Client: The target is the stress-response A/B barrel domain-containing protein from Sulfoacidibacillus: MVEHVVLIKWKADVSEAEKQHLLESLKALRDQIEGIQELRVGHNFSARSLGYDAGLVVTFADVESLSSYGPHPLHQKVAVRLNQAADLLALDFHPL

The starting antibody Fv is: VH: QVQLQQSGPGLVKPSGTLSLTCAVSGASSSVDHVWSWVRQSPGRGLEWIGGIYDNGVRFYSPSLKSRVTMSVDQPKNQFSLHLTSVTAADTAVYYCARQQVPSDYWGQGTLVTVSS VL: DIQLTQSPSSLSVSVGDRVTITCRASQAISQSLAWYQQKPGKAPKLLLYAADELESGVPSRFSGSGSGTDFTLTISSLQPEDFATYYCQHIYKYHFFGGGTKVEIK

The two are predicted to dock like this:
């Protein structure tokens, strides 16, 4: 089991509509890409976030599923726009 | 600018091993791409052979997986194809590629002939 | 394993014609499909990804549609440079190609 975590910090000129659109697009990937066991995306409400505004957590069965997710065309369709709109911090781990 | 340059012998004896190398040049900051080998013969069209993901995970075509290996030489920025026990049916133009949106890069193609 | 069946295998058309090429997957693949153009002696060129997304630099006369099992590539008004062989490809784990569709100018 692999956990893929992405923290999202919006750039200054990004509209609320675009932010909402991108988060909904990330949410929709759950049903579009094989190998996703769980996908959660949401707004940050913590003050201890170093300025990060939103988070994404994706659970995969294995490293092969994570590897297939990255270059997947439907993920890339969202990822290109997301990278233009935000600074991202990502990490991957096996649960202890 | 990413460029893919292929090398390797164009003639292989039957039952031998086909070996090709793809050299990658030009800096790329993108991630989440697949380094692929594809071949084409007149009777078969385009055939995907297999690919290597950024984390080293490999997928091989089920019809070829018993004869295919792929490898990466990270210091030389190269990836390679090895196909064993070749027959005349393996005669084709072989391409290496980085197949990923929004960028798609292909090598120049190498005709490999399997003949005595 | 997912199989992609393209139709037609070939067609003869005139400049200005609307061209439609289909690709059928043996099982649902959502929109995980790309379209390639290949001219003789050249490597394939990506036209569309994610079934309907146009690659940068590809003319707007090319369009794609479909989800699940049935996909279509359309050329709205064929140009002399568009005669080629067109391939669909599934883009997930195993990147299988369709059999190709040869578009010839009359």
């Amino acid at each position: 089991m692999v956990e893929h975590v992405v923290l999202i910090k919006w750039k200054a000129d990004v509209s609320e509509a675009e932010k909402q659109h991108l988060l909904e697009s990330l949410k929709a990937l759950r049903d579009q890409i094989e190998g996703i066991q769980e996908l959660r995306v949401g707004h940050n409400f913590s003050a201890r976030s170093l300025g990060y505004d939103a988070g994404l957590v994706v659970t995969f069965a294995d490293v092969e599923s994570l590897s297939s997710y990255g270059p997947h065309p439907l993920h890339q369709k969202v990822a290109v726009r997301l990278n233009q709109a935000a600074d991202l911090l990502a990490l991957d781990f096996h649960p202890l | 600018q990413v460029q893919l340059q292929q090398s390797g012998p164009g003639l292989v004896k039957p039952s031998g091993t086909l070996s090709l190398t793809c050299a990658v040049s030009g800096a790329s900051s993108s991630v989440d791409h697949v380094w692929s080998w594809v071949r084409q013969s007149p009777g078969r069209g385009l055939e995907w052979i297999g690919g290597i993901y950024d984390n080293g995970v490999r997928f091989y075509s089920p019809s070829l997986k018993s004869r295919v290996t792929m490898s990466v030489d990270q210091p030389k920025n190269q990836f390679s194809l090895h196909l064993t026990s070749v027959t005349a049916a393996d005669t084709a133009v072989y391409y290496c590629a980085r197949q990923q949106v929004p960028s798609d890069y292909w090598g120049q193609g190498t005709l490999v002939t399997v003949s005595s | 394993d997912i199989q992609l069946t393209q139709s037609p295998s070939s067609l003869s058309v005139s400049v200005g014609d609307r061209v439609t090429i289909t690709c059928r997957a043996s099982q649902a693949i959502s929109q995980s499909l790309a379209w390639y153009q290949q001219k003789p002696g050249k490597a394939p060129k990506l036209l569309l990804y994610a079934a309907d997304e146009l690659e940068s630099g590809v003319p707007s006369r090319f369009s794609g549609s479909g989800s699940g099992t049935d996909f279509t590539l359309t050329i709205s008004s064929l140009q002399p440079e568009d005669f080629a062989t067109y391939y669909c490809q599934h883009i997930y784990k195993y990147h299988f190609f369709g059999g190709g569709t040869k578009v010839e100018i009359k």

Consultant: None of these binders has been made or assayed, so every structure and binding effect is a prediction.

Client: Numbering each chain sequentially, with target residues unprefixed, the first mutant is H:D32G/H:Q100E. H:D32 rests on G70, and H:Q100 grazes Q76. What happens?

Consultant: The pair is computed to be unfavorable. The antibody has no reliable placement on the target, so contacts cannot tell us why.

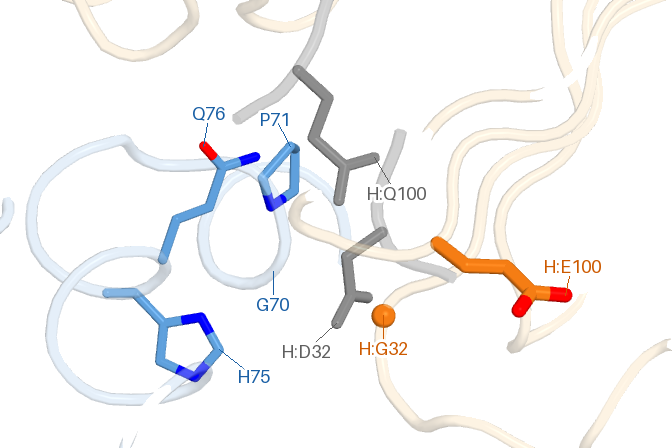
H:D32G/H:Q100E near G70 and Q76, with old side chains gray, new ones orange and target residues blue. Dashes in these pictures mark polar contacts in a single prediction; the text goes by what most predictions agree on, which may be fewer bonds.

Client: What about H:D54P/L:Y92G? H:D54 has no stable contact, while L:Y92 hydrogen-bonds to the E34 backbone and lies against E34, S68 and H72.

Consultant: This mutant is computed to be favorable and becomes the parent. H:P54 meets P71, and its backbone hydrogen-bonds to S67. The tyrosine's contacts disappear, as do H:N55's bond to S67 and L:Q31's packing against L74. Proline may brace its loop enough to outweigh those losses, though either swap could be responsible.

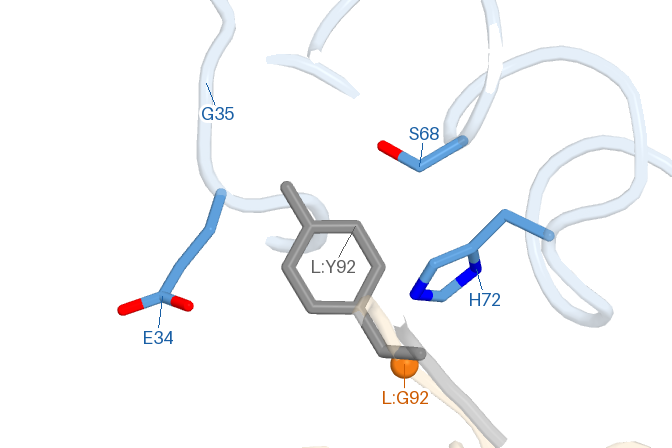
L:Y92G beside E34, S68 and H72.

Client: In H:D32E/L:Q31F, the old aspartate sits against G70 and the glutamine brushes L74 and K77. How does that fare?

Consultant: It is computed to be unfavorable. H:E32 keeps the G70 contact, L:F31 leans on L74, and L:S32 gains a hydrogen bond to H72. However, L:D52 loses its salt bridge with K77, which may cost more than the additions repay.

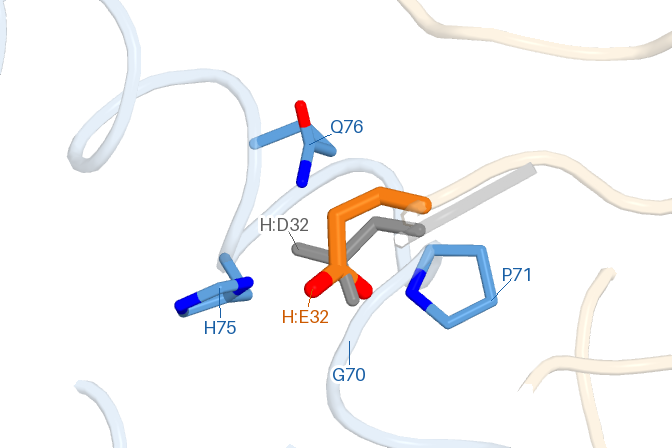
H:D32E with G70, P71, H75 and Q76.

Client: And H:D32R/H:P54L/L:D52N? These positions supply, respectively, the G70 contact, the contacts with S67 and P71, and a salt bridge to K77.

Consultant: Together they are computed to be strongly unfavorable, and no dependable binding arrangement emerges. Giving up both proline's rigidity and a charge partner for K77 is a plausible cause, but the arginine could also contribute.

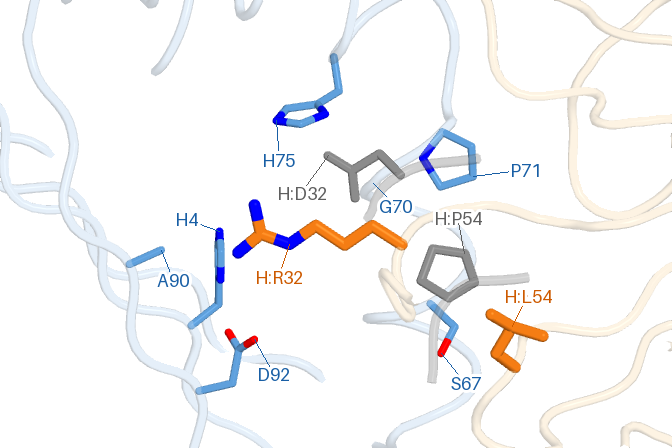
H:D32R/H:P54L near S67, G70 and P71.

Client: Suppose we take L:Q31F/L:H95R. L:Q31 only skims L74 and K77, and L:H95 has no consistent target partner.

Consultant: That combination is computed to be unfavorable. L:F31 now lies against Q32, L:R95 just reaches P71, and H:V57 loses contact with E64. The binder may be shifting at the heavy chain's expense.

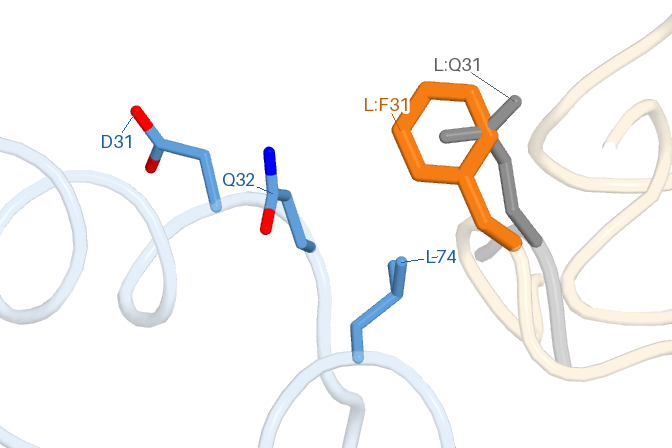
L:Q31F near Q32 and L74, with the old binder superimposed on the new pose.

Client: How about H:Y53F/H:R58K/H:F59Y? H:Y53 covers S67, S68 and P71, H:R58 makes no lasting contact, and H:F59 rests on E64.

Consultant: The effect is computed to be roughly neutral, so the parent stays. H:F53 retains S67 and P71, while H:Y59 only grazes E64 and S68. Added packing of H:P54 against S67 and a hydrogen bond from L:S32 to H72 may offset the losses.

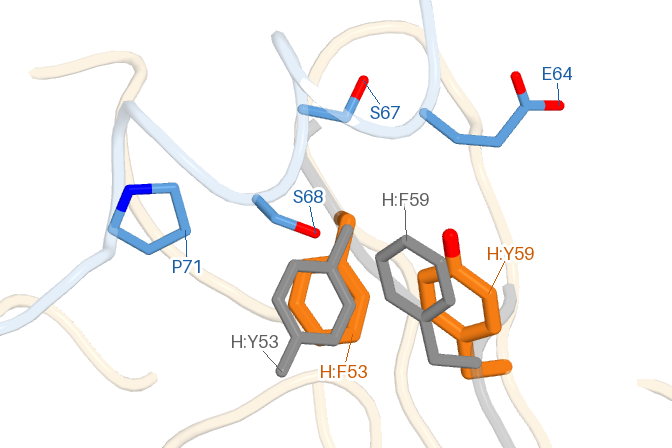
H:Y53F/H:F59Y alongside E64, S67, S68 and P71.

Client: What does H:D32E/L:S32N/L:I91V do? H:D32 contacts G70, L:S32 lightly touches H72 and P73, and L:I91 sits on P73.

Consultant: Computed to be favorable, this becomes the parent. L:N32 hydrogen-bonds to H72 and nestles against H72, P73 and L74. L:V91 keeps P73, which H:V101 also reaches, while H:E32 merely brushes P71. Asparagine's longer polar side chain probably spans a gap that serine bridges inconsistently, although its effect is not isolated.

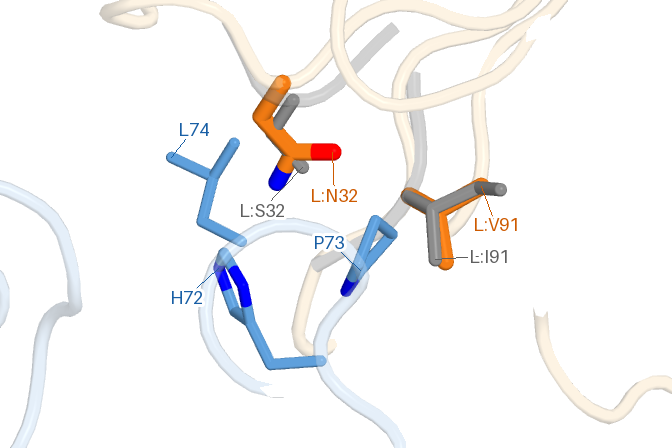
L:S32N/L:I91V with H72, P73 and L74.

Client: Consider H:V57I/L:S30V. The heavy-chain valine lies against E64 and S67, and the serine skims Q32 and L74.

Consultant: These swaps are computed to be highly unfavorable. H:I57 adds V63, and L:V30 presses against Q32 and L74, but L:N32 loses its H72 bond and L74 packing, and H:V101 leaves P73. Extra bulk at the edges may pry the center loose.

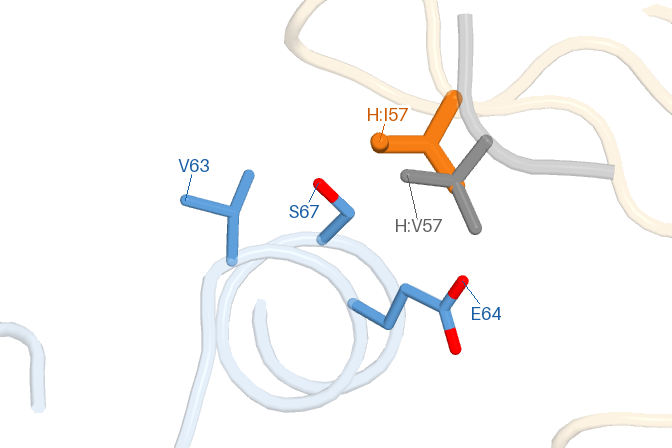
H:V57I beside V63, E64 and S67.

Client: And H:V101T/L:S30N? H:V101 sits against P73 and Q76, while L:S30 has those faint contacts with Q32 and L74.

Consultant: By a wide margin, the mutant is computed to be unfavorable. L:N30 hydrogen-bonds to the Q32 backbone, but H:T101 only grazes P71 and Q76. Trading a valine methyl for a hydroxyl may spoil nonpolar packing. Alternatively, since both replacements enlarge L:S30, that position may need to stay small.

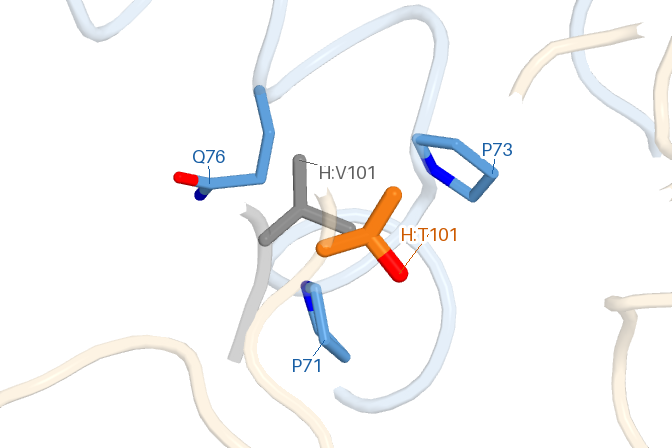
H:V101T near P71, P73 and Q76.

Client: What follows from H:Y53R/H:F59H/L:Y49E? H:Y53 covers S67, S68 and P71, H:F59 meets E64, and the framework residue L:Y49 lies along K77.

Consultant: The trio is computed to be very unfavorable, with no trustworthy pose to inspect. Broad aromatic faces probably fit these surfaces better than charged or more polar replacements do, even with glutamate near a lysine.

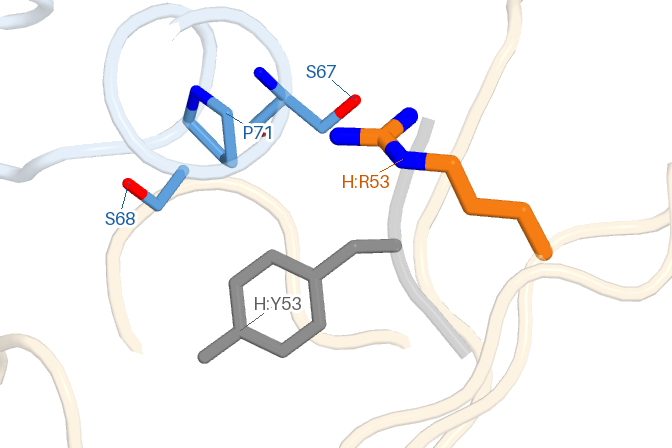
H:Y53R with S67, S68 and P71, the mutant superimposed on the parent's pose.

Client: Take L:V91S/L:Y94L. The valine rests on P73, and the tyrosine has no regular contact with the target.

Consultant: This pair is computed to be favorable and is carried forward as the parent. L:S91 just brushes H72 and P73, and L:L94 still has no stable partner, but L:K93 gains a hydrogen bond to S65. The swapped residues' own contacts do not explain the gain; perhaps smaller side chains let the loop settle differently.

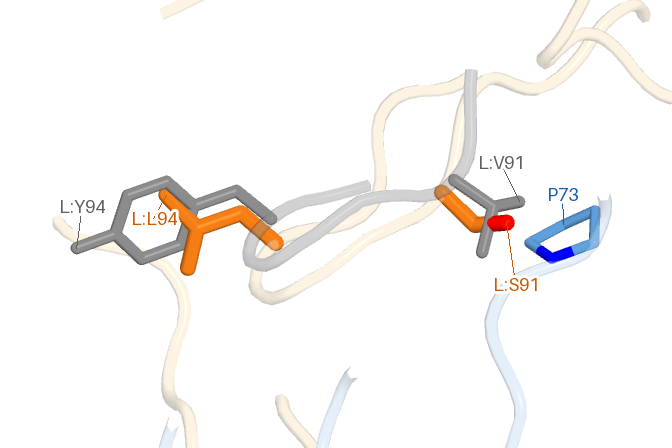
L:V91S/L:Y94L shown with P73.

Client: What of H:P54A/H:F59G/L:S91F? H:P54 engages S67 and P71, H:F59 leans on E64, and L:S91 skims H72 and P73.

Consultant: It is computed to be markedly unfavorable. L:F91 meets P71 and P73, and L:K93 forms a salt bridge with D62, but both swapped heavy-chain positions disengage and L:Y49 leaves K77. The new contacts apparently cannot replace that support.

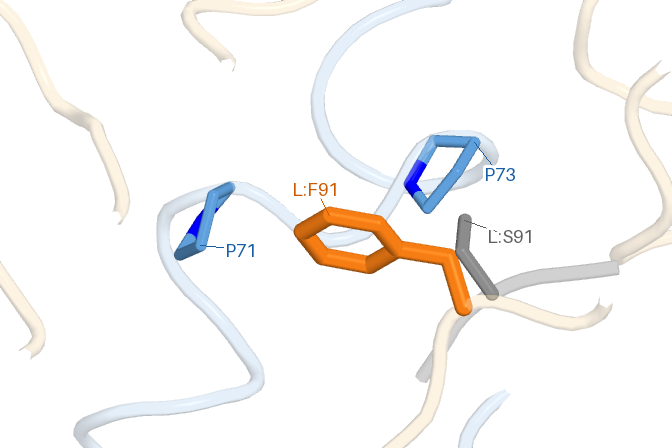
L:S91F beside P71 and P73.

Client: How does H:H33W/H:V34L/L:N32L compare? H:H33 has no persistent contact, H:V34 touches P71, and L:N32 bonds to H72 while fitting against H72 through L74.

Consultant: The set is computed to be strongly unfavorable, and the binder's placement becomes uncertain. Leucine cannot make asparagine's side-chain hydrogen bond, and the larger heavy-chain residues might crowd their loop, but both explanations are conjecture.

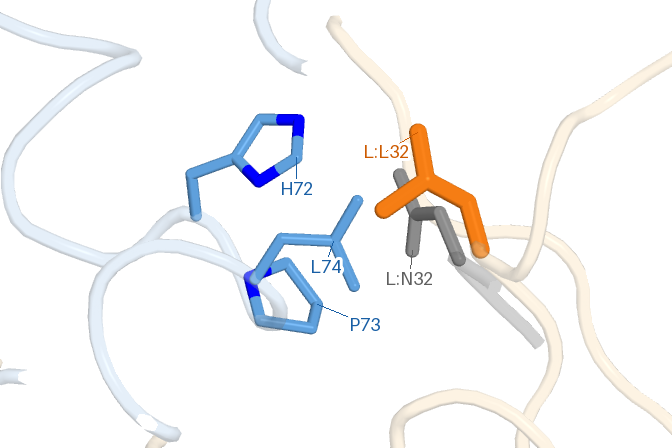
L:N32L with H72, P73 and L74.

Client: And H:Q100E/L:Q31F? In this parent H:Q100 lacks a stable contact, and L:Q31 grazes L74 and K77.

Consultant: That mutant is computed to be unfavorable. H:E100 stays unengaged, while L:F31 spreads across Q32, L74 and K77, so the contacts offer no clear explanation. Each swap has appeared in other unfavorable mutants, though never alone.

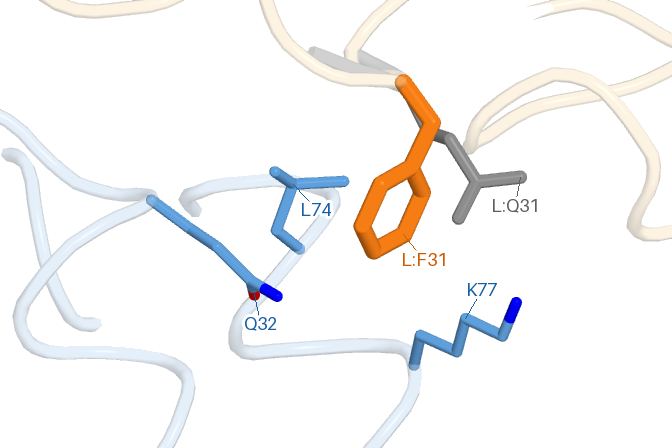
L:Q31F among Q32, L74 and K77.

Client: What happens with H:E32F/L:S91L? The glutamate now rests on G70, and the serine lightly touches H72 and P73.

Consultant: The change is computed to be sharply unfavorable. H:F32 reaches G70, H75 and Q76, and L:L91 meets P73. Meanwhile H:V101 loses Q76, L:N32 loses L74, and L:Y49 loses K77. The bulkier residues may act as wedges, gaining local contact while displacing other side chains.

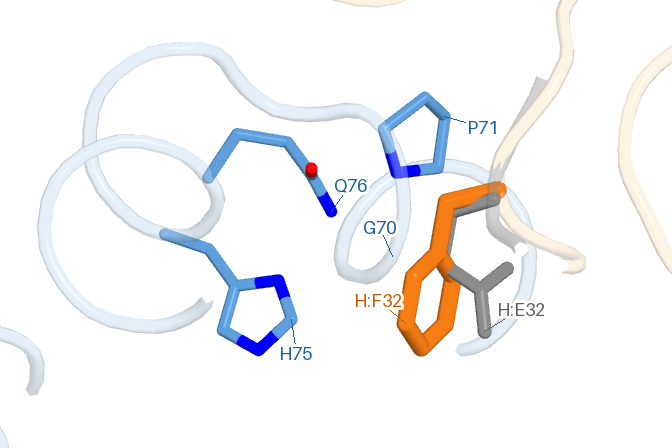
H:E32F near G70, H75 and Q76.

Client: How about H:F59R/H:P102M? The phenylalanine lies against E64, and the proline just reaches V80.

Consultant: These are computed to be unfavorable together. H:R59 hydrogen-bonds to S67, S68 and the E64 backbone, while H:M102 still only brushes V80. However, H:P54 loses its S67 bond, H:Y53 leaves S68, and L:N32 leaves L74. Arginine may be competing for a patch its neighbors already serve.

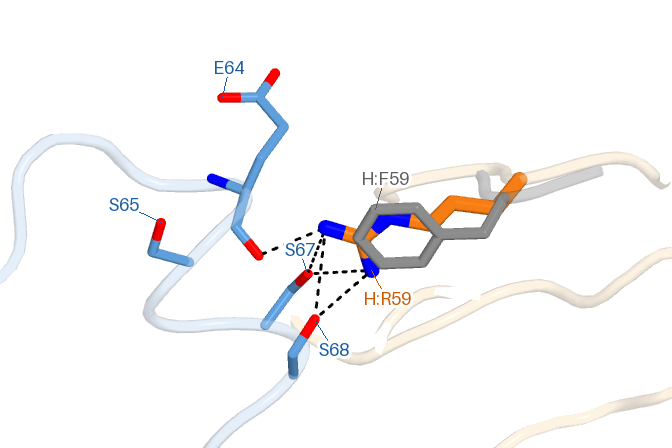
H:F59R alongside E64, S67 and S68.

Client: Which design comes out best overall?

Consultant: The one carrying H:D32E/H:D54P/L:S32N/L:I91S/L:Y92G/L:Y94L, which is computed to be far more favorable than the start: VH: QVQLQQSGPGLVKPSGTLSLTCAVSGASSSVEHVWSWVRQSPGRGLEWIGGIYPNGVRFYSPSLKSRVTMSVDQPKNQFSLHLTSVTAADTAVYYCARQQVPSDYWGQGTLVTVSS VL: DIQLTQSPSSLSVSVGDRVTITCRASQAISQNLAWYQQKPGKAPKLLLYAADELESGVPSRFSGSGSGTDFTLTISSLQPEDFATYYCQHSGKLHFFGGGTKVEIK

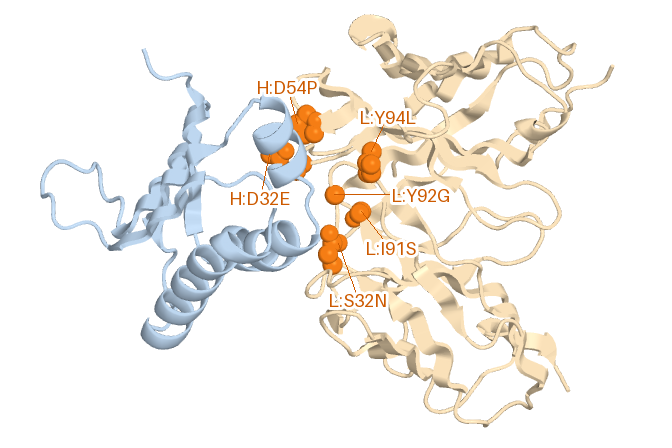
The whole final complex, with the target pale blue, the binder pale orange and side chains that differ from the start as orange spheres.

Client: So what does this target want from a binder?

Consultant: The predictions favor a close fit along the largely helical stretch from E64 to K77, though grouped swaps leave individual contributions uncertain. On the heavy chain, that means aromatics at H:53 and H:59 against S67, S68 and E64, with H:P54 and H:N55 hydrogen-bonding to S67. Compact valines at H:34, H:57 and H:101 meet P71, E64 and Q76, and an acidic H:32 sits by G70.

On the light chain, they favor asparagine at L:32 for H72, and a setting for K77 that combines packing from L:Y49 and L:A50 with negative charge from L:D52 and L:E53. Small residues at L:91 and L:92 accompany L:K93's hydrogen bond to S65.

They disfavor combinations that strip out the proline, the aromatics or K77's partners, or that put larger hydrophobic groups at H:32, L:30, L:31 or L:91. Here, added contacts often come at the price of existing ones that appear to matter more.